Q: What are the target and the starting design?

A: The target is a bacterial DUF1659 domain-containing protein: MAVSKTPVTSSIRLSLVTGLDTQGAPILKQTNLSNVKSNALDQDLFDVANALVGLQEYSVHKIQRLDTAELIEMV

The starting binder is a nanobody: QVQLQQSGGGLVQAGGSLRLSCAASGRTSDISVVGWFRQAPGKEREFVGGIVWKSGTITYADSVRGRFTISRDDAKATVYLQMNSLKPEDTAVYYCATILIYRGSPGVDGYLIWGQGTQVTVSS

Folding the sequences together gives this model.
């Protein structure tokens, strides 16, 4: 029995620091870019995300790639 | 690598002023947040104030709001803490610390790089 992973969609999640609370903890806002091609290269996604970070005022906290896939039994 | 070098501090009478400096070196483009903390003898470390590096958004603890001012010099990668109207209860070791981009943890545990500490003593 073989199982294959079939990519479906990807997205980029930016976590941005909008401020600090009174204990000094970062206050985060997440912004997503949906419907990214599942075969997009990590370096290309990182470069696009950093370009977006450079066009706005908040400091970046993290950049994440989220991938969705189906697991399908191969016959 | 980011390193923090603190300067300033010392002994001052109540009502006086001091300015602390926190100079960052190394990969300073990695800095996301700089925070000031203090710890008095026998007490837990507490947040004083901080700045989100890129936006310049500043937050102060309630105990120092209106008396302390944070500023920065981007060219020198240096953050300042101007302390005015000092009180004996402000006596503590003051630390600056940073949260770095791409390495953020939620909460205050994200402050991974710390300066060496600077003693501030406010006499009556």
């Amino acid at each position: 029995m073989a199982v294959s992973k079939t990519p479906v969609t990807s997205s980029i999640r930016l976590s941005l620091v909008t401020g600090l609370d009174t204990q000094g903890a970062p206050i985060l806002k997440q912004t997503n870019l949906s419907n990214v091609k599942s075969n997009a290269l990590d370096q290309d996604l990182f470069d696009v995300a950093n370009a977006l970070v450079g066009l706005q005022e908040y400091s970046v906290h993290k950049i994440q790639r989220l991938d969705t896939a189906e697991l399908i039994e191969m016959v | 690598q980011v390193q923090l070098q603190q300067s300033g501090g010392g002994l001052v009478q109540a009502g006086g002023s001091l300015r602390l400096s926190c100079a960052a070196s190394g990969r300073t483009s990695d800095i996301s947040v700089v925070g000031w903390f203090r710890q008095a003898p026998g007490k837990e470390r507490e947040f004083v104030g901080g700045i989100v590096w890129k936006s310049g958004t500043i937050t102060y603890a309630d105990s120092v709001r209106g008396r302390f001012t944070i500023s920065r010099d981007d060219a020198k990668a240096t953050v300042y803490l101007q302390m005015n109207s000092l009180k004996p209860e402000d006596t503590a070791v003051y630390y600056c610390a940073t949260i770095l981009i791409y390495r953020g943890s939620p909460g205050v545990d994200g402050y991974l790089i710390w300066g060496q500490g600077t003693q501030v003593t406010v006499s009556s």

Numbering runs sequentially along each chain, not by an antibody scheme. All structures and binding effects here are model predictions, untested by experiment.

Q: How does it sit?

A: The binder's Val33, Phe47, Val52, Thr59, Ile99, Val108 and Tyr111 surround the target's strands and loop from Val17 to Pro26. Binder Lys54 reaches target Glu57 and Ser59, while Tyr102 in CDR3 lies against target Phe46, Val60 and Ile63 and hydrogen-bonds to Asn50.

Q: What does K54R+S105P+G107T do?

A: It is about level by the score, so the starting design remains the parent, the best so far. In CDR2, Arg54 keeps lysine's bonds to target Gln56 and Ser59 but loses Val53 and Glu57. The two CDR3 positions hardly touched the target to begin with.

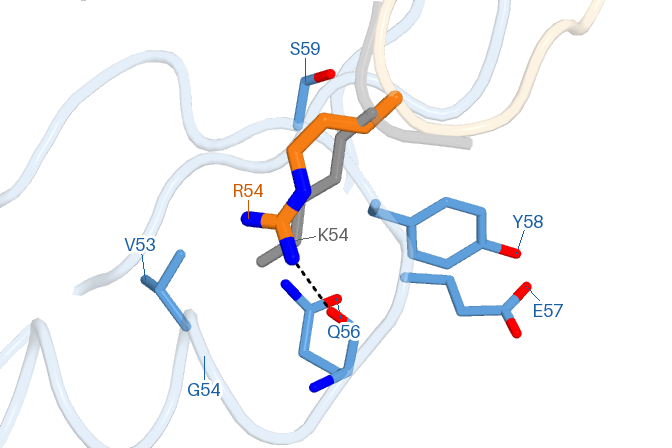
K54R beside target Gln56, Glu57 and Ser59, with the old side chain gray, the new one orange and target residues blue. In every panel, a dashed line is a polar contact in that particular model; the description keeps to bonds found in a majority of the models.

Q: And V33I+I101S?

A: This variant is predicted to bind more tightly and becomes the parent. In CDR1, Val33 reached only target Leu20; the longer isoleucine adds Val17 and Pro26, plausibly filling a hydrophobic gap. In CDR3, Ser101 trades packing on target Val60 for a hydrogen bond to its backbone. Either mutation could be responsible.

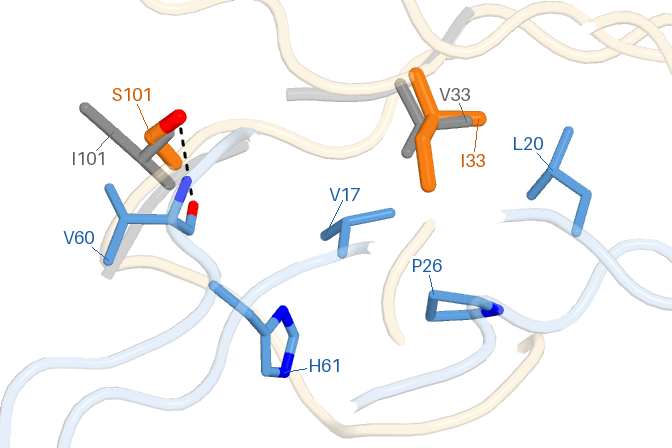
V33I and I101S with target Val17, Leu20, Pro26 and Val60.

Q: What about S105Y+Y111H?

A: It is far inferior by the score, with no reliable pose. Binder Tyr111 lay against target Gly24 and bonded to its backbone, which the shorter histidine may not manage. Tyr105 also adds bulk near target His61.

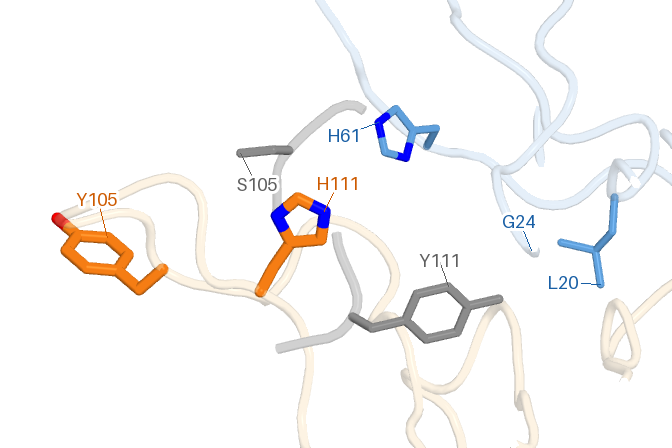
Y111H and S105Y laid onto the parent's pose, near target Gly24 and His61.

Q: How does G50F+T59P fare?

A: It is predicted to bind much more weakly, and its placement is uncertain. Both sites are in CDR2. Phenylalanine may not fit where glycine sat near target Leu20, and proline cannot donate the hydrogen bond that Thr59 made to Leu20's backbone.

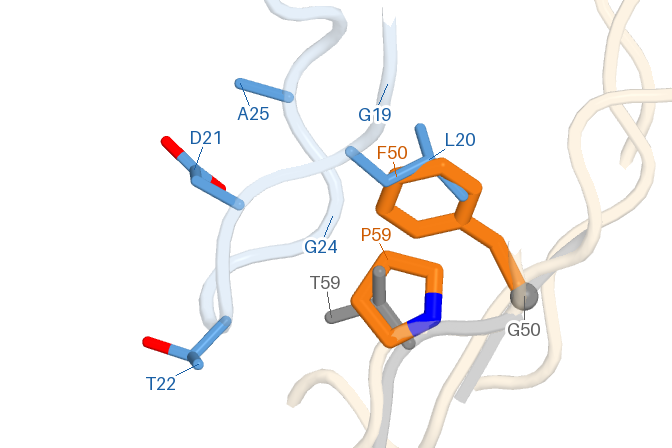
T59P and G50F laid onto the parent's pose, by target Leu20, Asp21 and Thr22.

Q: And K54R+R103D?

A: This pair is predicted to strengthen binding and is carried forward. Arg54 adds bonds to the backbone of target Gln56 and Glu57 and packs against Tyr58. Binder Arg103 only grazed target His61; now Asp103, Gly104 and Ser105 all bond to it through their backbones, while Tyr102 shifts its backbone bond from His61 to Val60. K54R brought no gain in its earlier combination, which hints at R103D without isolating it.

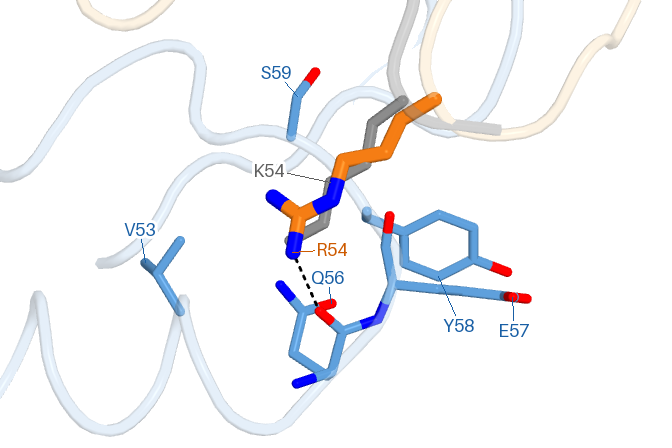
K54R with target Gln56, Glu57, Tyr58 and Ser59.

Q: What happens with S32A+G104D?

A: It is far inferior by the score. Ala32 lacks the hydroxyl that bonded CDR1 to target Ser59, and Asp104 loses glycine's backbone bond to target His61. The loop may need glycine's flexibility there.

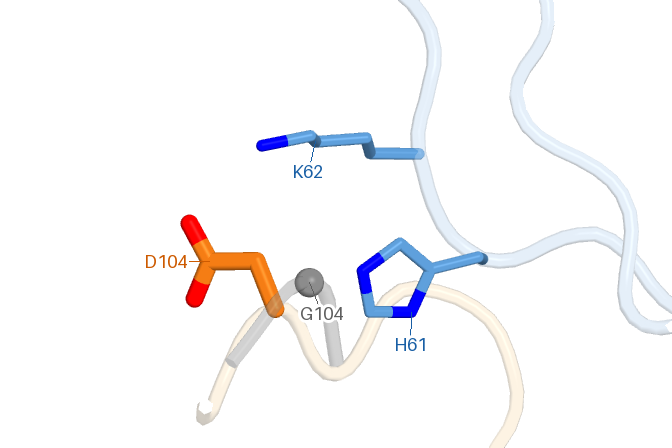
G104D near target His61 and Lys62.

Q: And S32T+I51K+Y102A?

A: The variant is predicted to bind far more weakly. Alanine gives up Tyr102's packing on target Phe46, Val60 and Ile63 and its bond to Asn50, probably the main cost. Thr32 touches target Ser59 without bonding, and binder position 51 stays marginal to the interface.

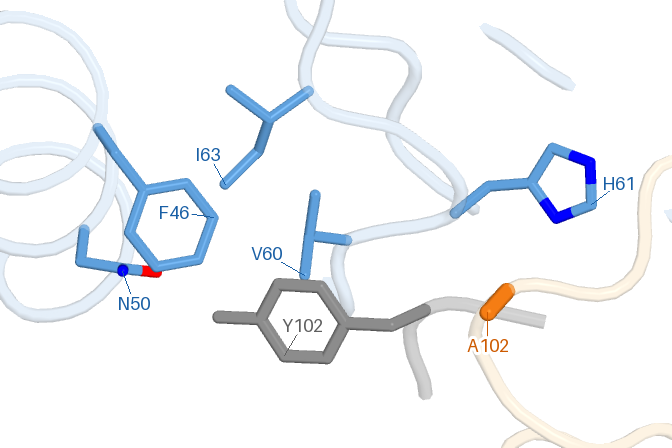
Y102A with target Phe46, Asn50, Val60 and Ile63.

Q: What about S32T+R54N+S101G?

A: These mutations are predicted to weaken binding greatly. Thr32 again trades the bond to target Ser59 for packing. Asn54 bonds to Ser59 instead of Gln56 and Glu57. Binder position 101 has little contact before or after, but its neighbors lose backbone bonds to target Val60 and His61, so glycine may loosen the loop.

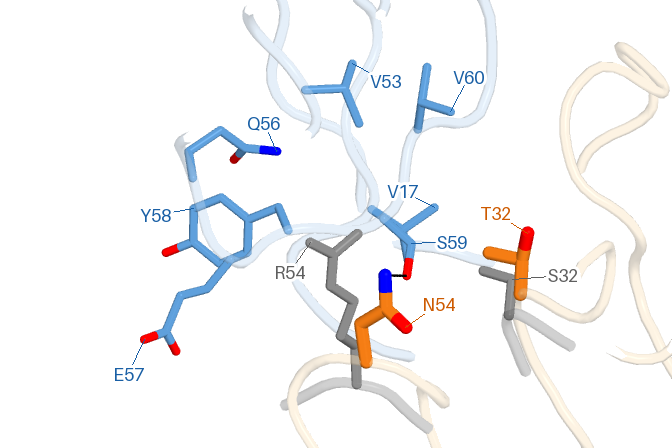
R54N and S32T with target Val17, Gln56, Glu57 and Ser59.

Q: And R54Y+T59I+G107V?

A: By the score, it is much inferior. Tyr54 still lies against target Glu57 and Tyr58 but loses arginine's hydrogen bonds. Ile59 keeps threonine's packing but has no hydroxyl for the backbone of target Leu20. Val107 adds little, and binder Tyr102 loses target Asn50.

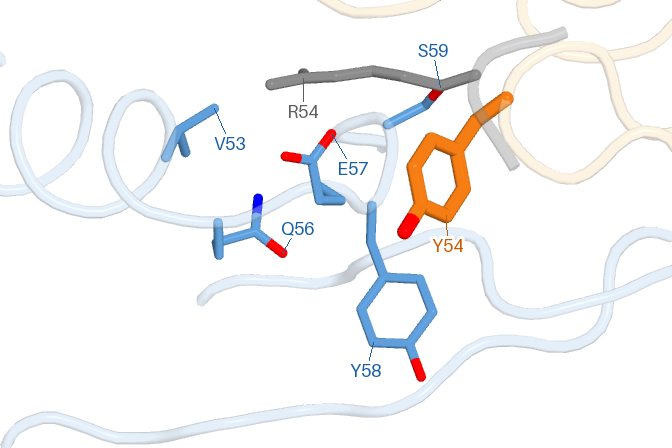
R54Y beside target Glu57 and Tyr58.

Q: How does I33W+G107R fare?

A: It is predicted to bind much more weakly, with no dependable pose. Tryptophan may overfill the space Ile33 occupied among target Val17, Leu20 and Pro26, though arginine also adds bulk and charge near Ala25.

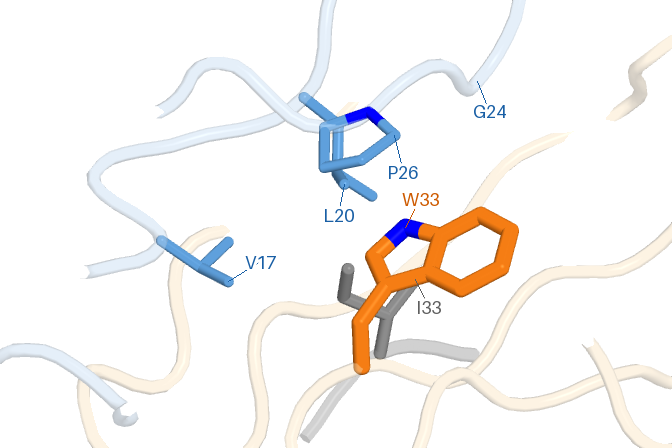
I33W among target Val17, Leu20 and Pro26.

Q: And S32L+T59A?

A: It is inferior by the score. Leu32 packs against target Val17, Ser59 and His61 but cannot keep serine's hydrogen bond. Ala59 loses the bond to target Leu20 and contact with Thr22. The added packing apparently does not repay these losses.

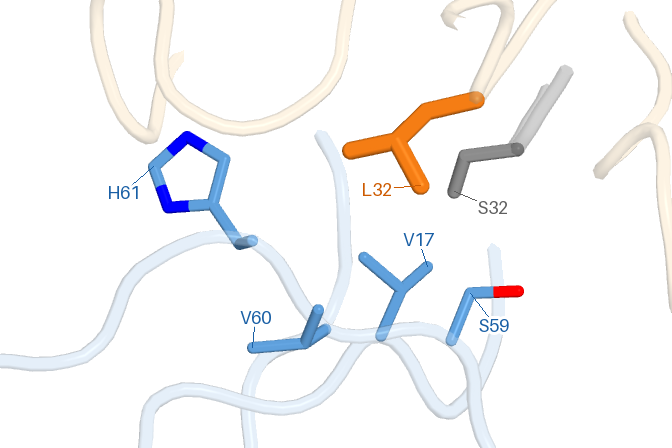
S32L with target Val17, Ser59 and His61.

Q: What does V52H+Y102L+G107M do?

A: It is predicted to weaken binding sharply. His52 gains bonds to target Val17 and Ser59 but gives up valine's contact with Leu20. Leu102 retains target Val60 and Ile63 yet misses Phe46 and Asn50, suggesting that hydrophobicity alone cannot replace tyrosine. Met107 makes no lasting contact.

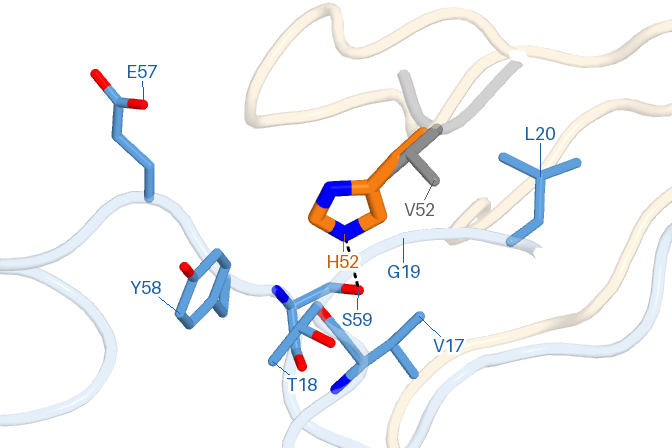
V52H with target Val17, Gly19, Leu20 and Ser59.

Q: And S101G+Y102R+S105G?

A: This variant is far inferior by the score. Of tyrosine's partners, Arg102 keeps only target Val60; a charged side chain probably suits this largely nonpolar site poorly. Gly105 loses target His61, and two new glycines may make CDR3 too flexible.

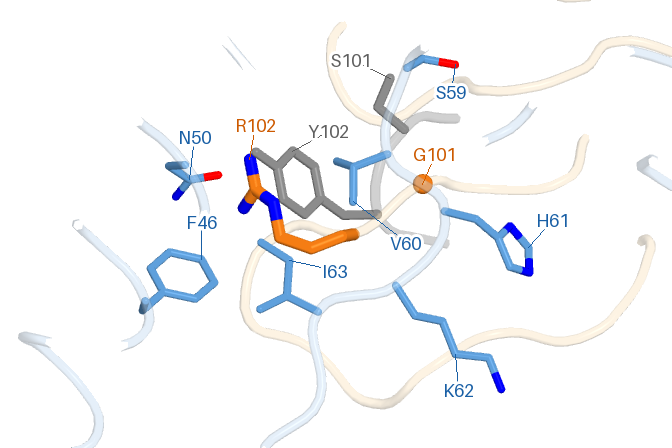
Y102R and S101G with target Phe46, Asn50, Val60 and Ile63.

Q: What about G50I+T59S?

A: It is predicted to bind far more weakly, and no trustworthy pose emerges. Serine keeps the hydroxyl that Thr59 offered target Leu20, so crowding by Ile50 seems likelier, although threonine's lost methyl could matter too.

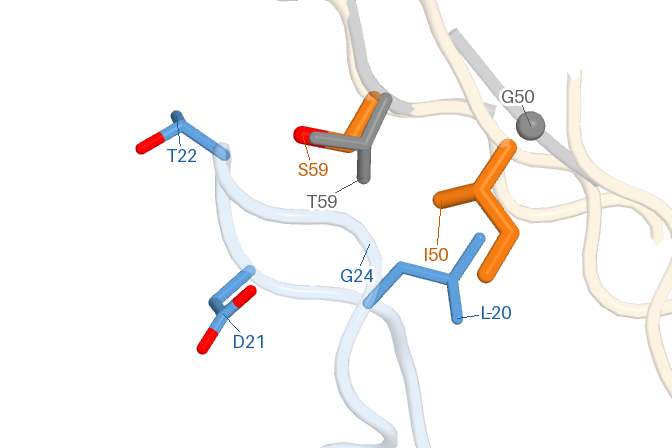
T59S and G50I laid onto the parent's pose, by target Leu20 and Thr22.

Q: And D103S+S105L?

A: Predicted binding is essentially unchanged, and the parent stays. Both positions keep their backbone bonds to target His61, and Ser103 adds another bond to it. Contacts made through the backbone probably explain this tolerance, and aspartate's charge seems dispensable.

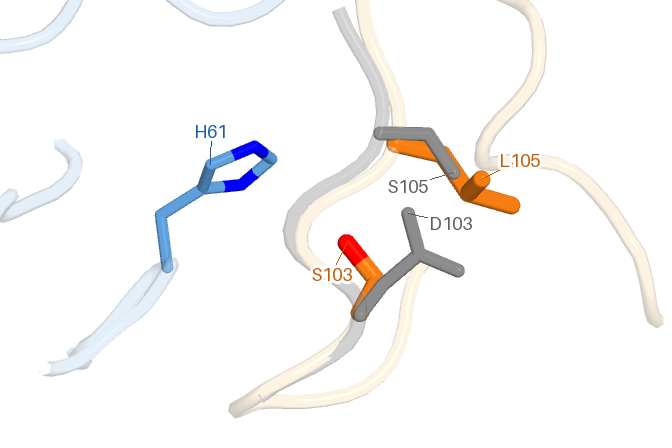
D103S and S105L beside target His61.

Q: How does I51T+V52F fare?

A: It is much inferior by the score and cannot be placed reliably. Binder Val52 lay against target Val17, Gly19 and Leu20, where a ring may be too large. Ile51 hardly met the target, but replacing it could disturb CDR2.

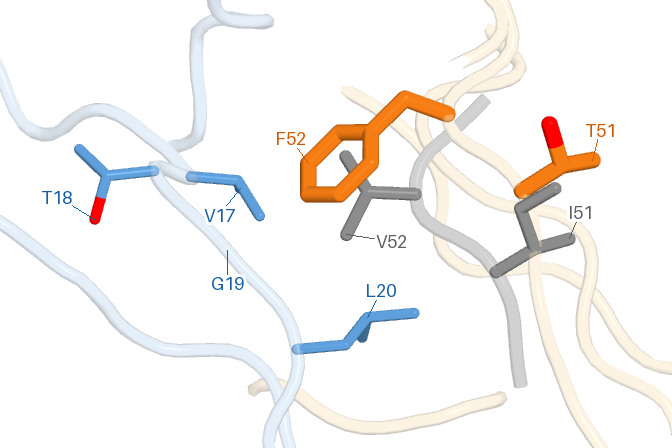
V52F and I51T laid onto the parent's pose, by target Val17, Gly19 and Leu20.

Q: And R54N+T57S+L112K?

A: It is superior by the score and becomes the parent. Asn54 keeps just a bond to the backbone of target Glu57, while binder Ser57 and Lys112 make no lasting contact, so the contacts do not explain the gain. It does suggest that R54N alone was not behind the earlier loss.

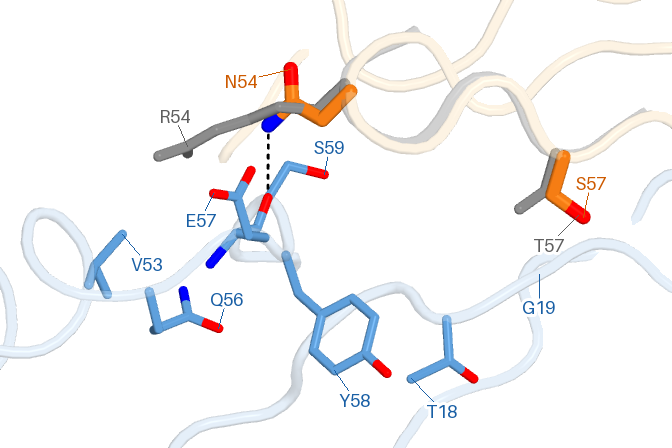
R54N and T57S with target Thr18, Gly19 and Glu57.

Q: What about I33M+G50L+S105R?

A: It is predicted to weaken binding greatly, leaving the pose uncertain. Leu50 again puts bulk near target Leu20. Flexible methionine may also fit that patch less well than Ile33, and Arg105 brings charge near target His61.

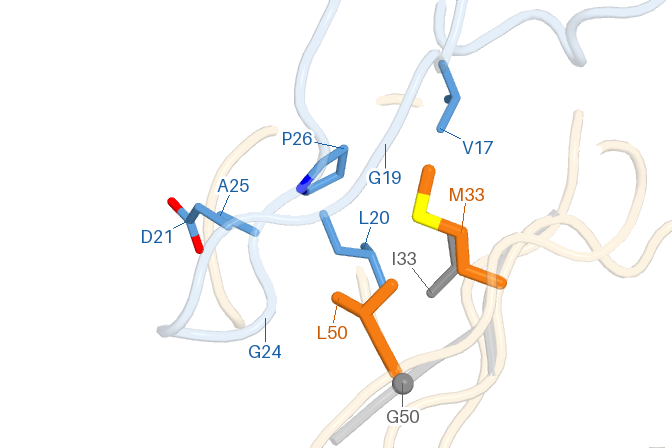
I33M and G50L laid onto the parent's pose, by target Val17, Leu20 and Pro26.

Q: Which design is best overall?

A: The one carrying V33I+K54N+T57S+I101S+R103D+L112K. It is far superior to the start by the score, with moderate confidence in its predicted interface: QVQLQQSGGGLVQAGGSLRLSCAASGRTSDISIVGWFRQAPGKEREFVGGIVWNSGSITYADSVRGRFTISRDDAKATVYLQMNSLKPEDTAVYYCATILSYDGSPGVDGYKIWGQGTQVTVSS

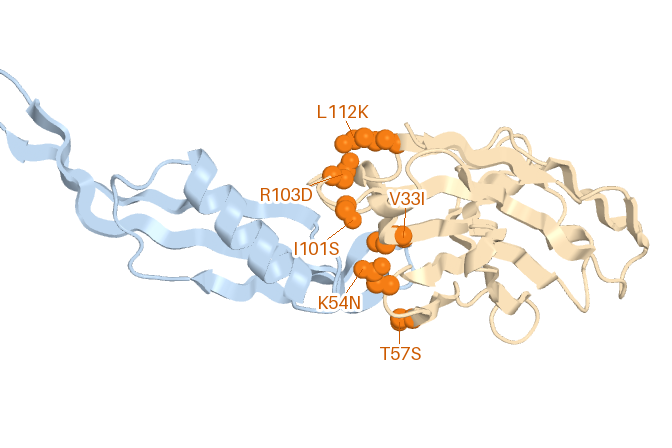
The final complex, with the target pale blue, the binder pale orange and side chains changed from the start as orange spheres.

Q: What does this target want from a binder?

A: Around target Val17 to Pro26, the predictions favor medium-sized hydrophobic side chains, the binder's Ile33 and Val52, supported by Phe47, Ile99, Val108 and Tyr111. They favor hydroxyls at binder Thr59 and Ser32, for target Leu20's backbone and Ser59, and a hydrogen-bond donor at binder position 54 for the backbone around target Glu57. Binder Tyr102 supplies both a ring for target Phe46, Val60 and Ile63 and a hydroxyl for Asn50. Binder positions 103 to 105 hold target His61 through their backbones, with glycine favored at 104 and some freedom on either side.

Since the mutations came in groups, individual effects are inferred. Still, the predictions argue against enlarging binder Gly50, placing rings at 33 or 52, and replacing Ser32, Thr59 or Tyr102.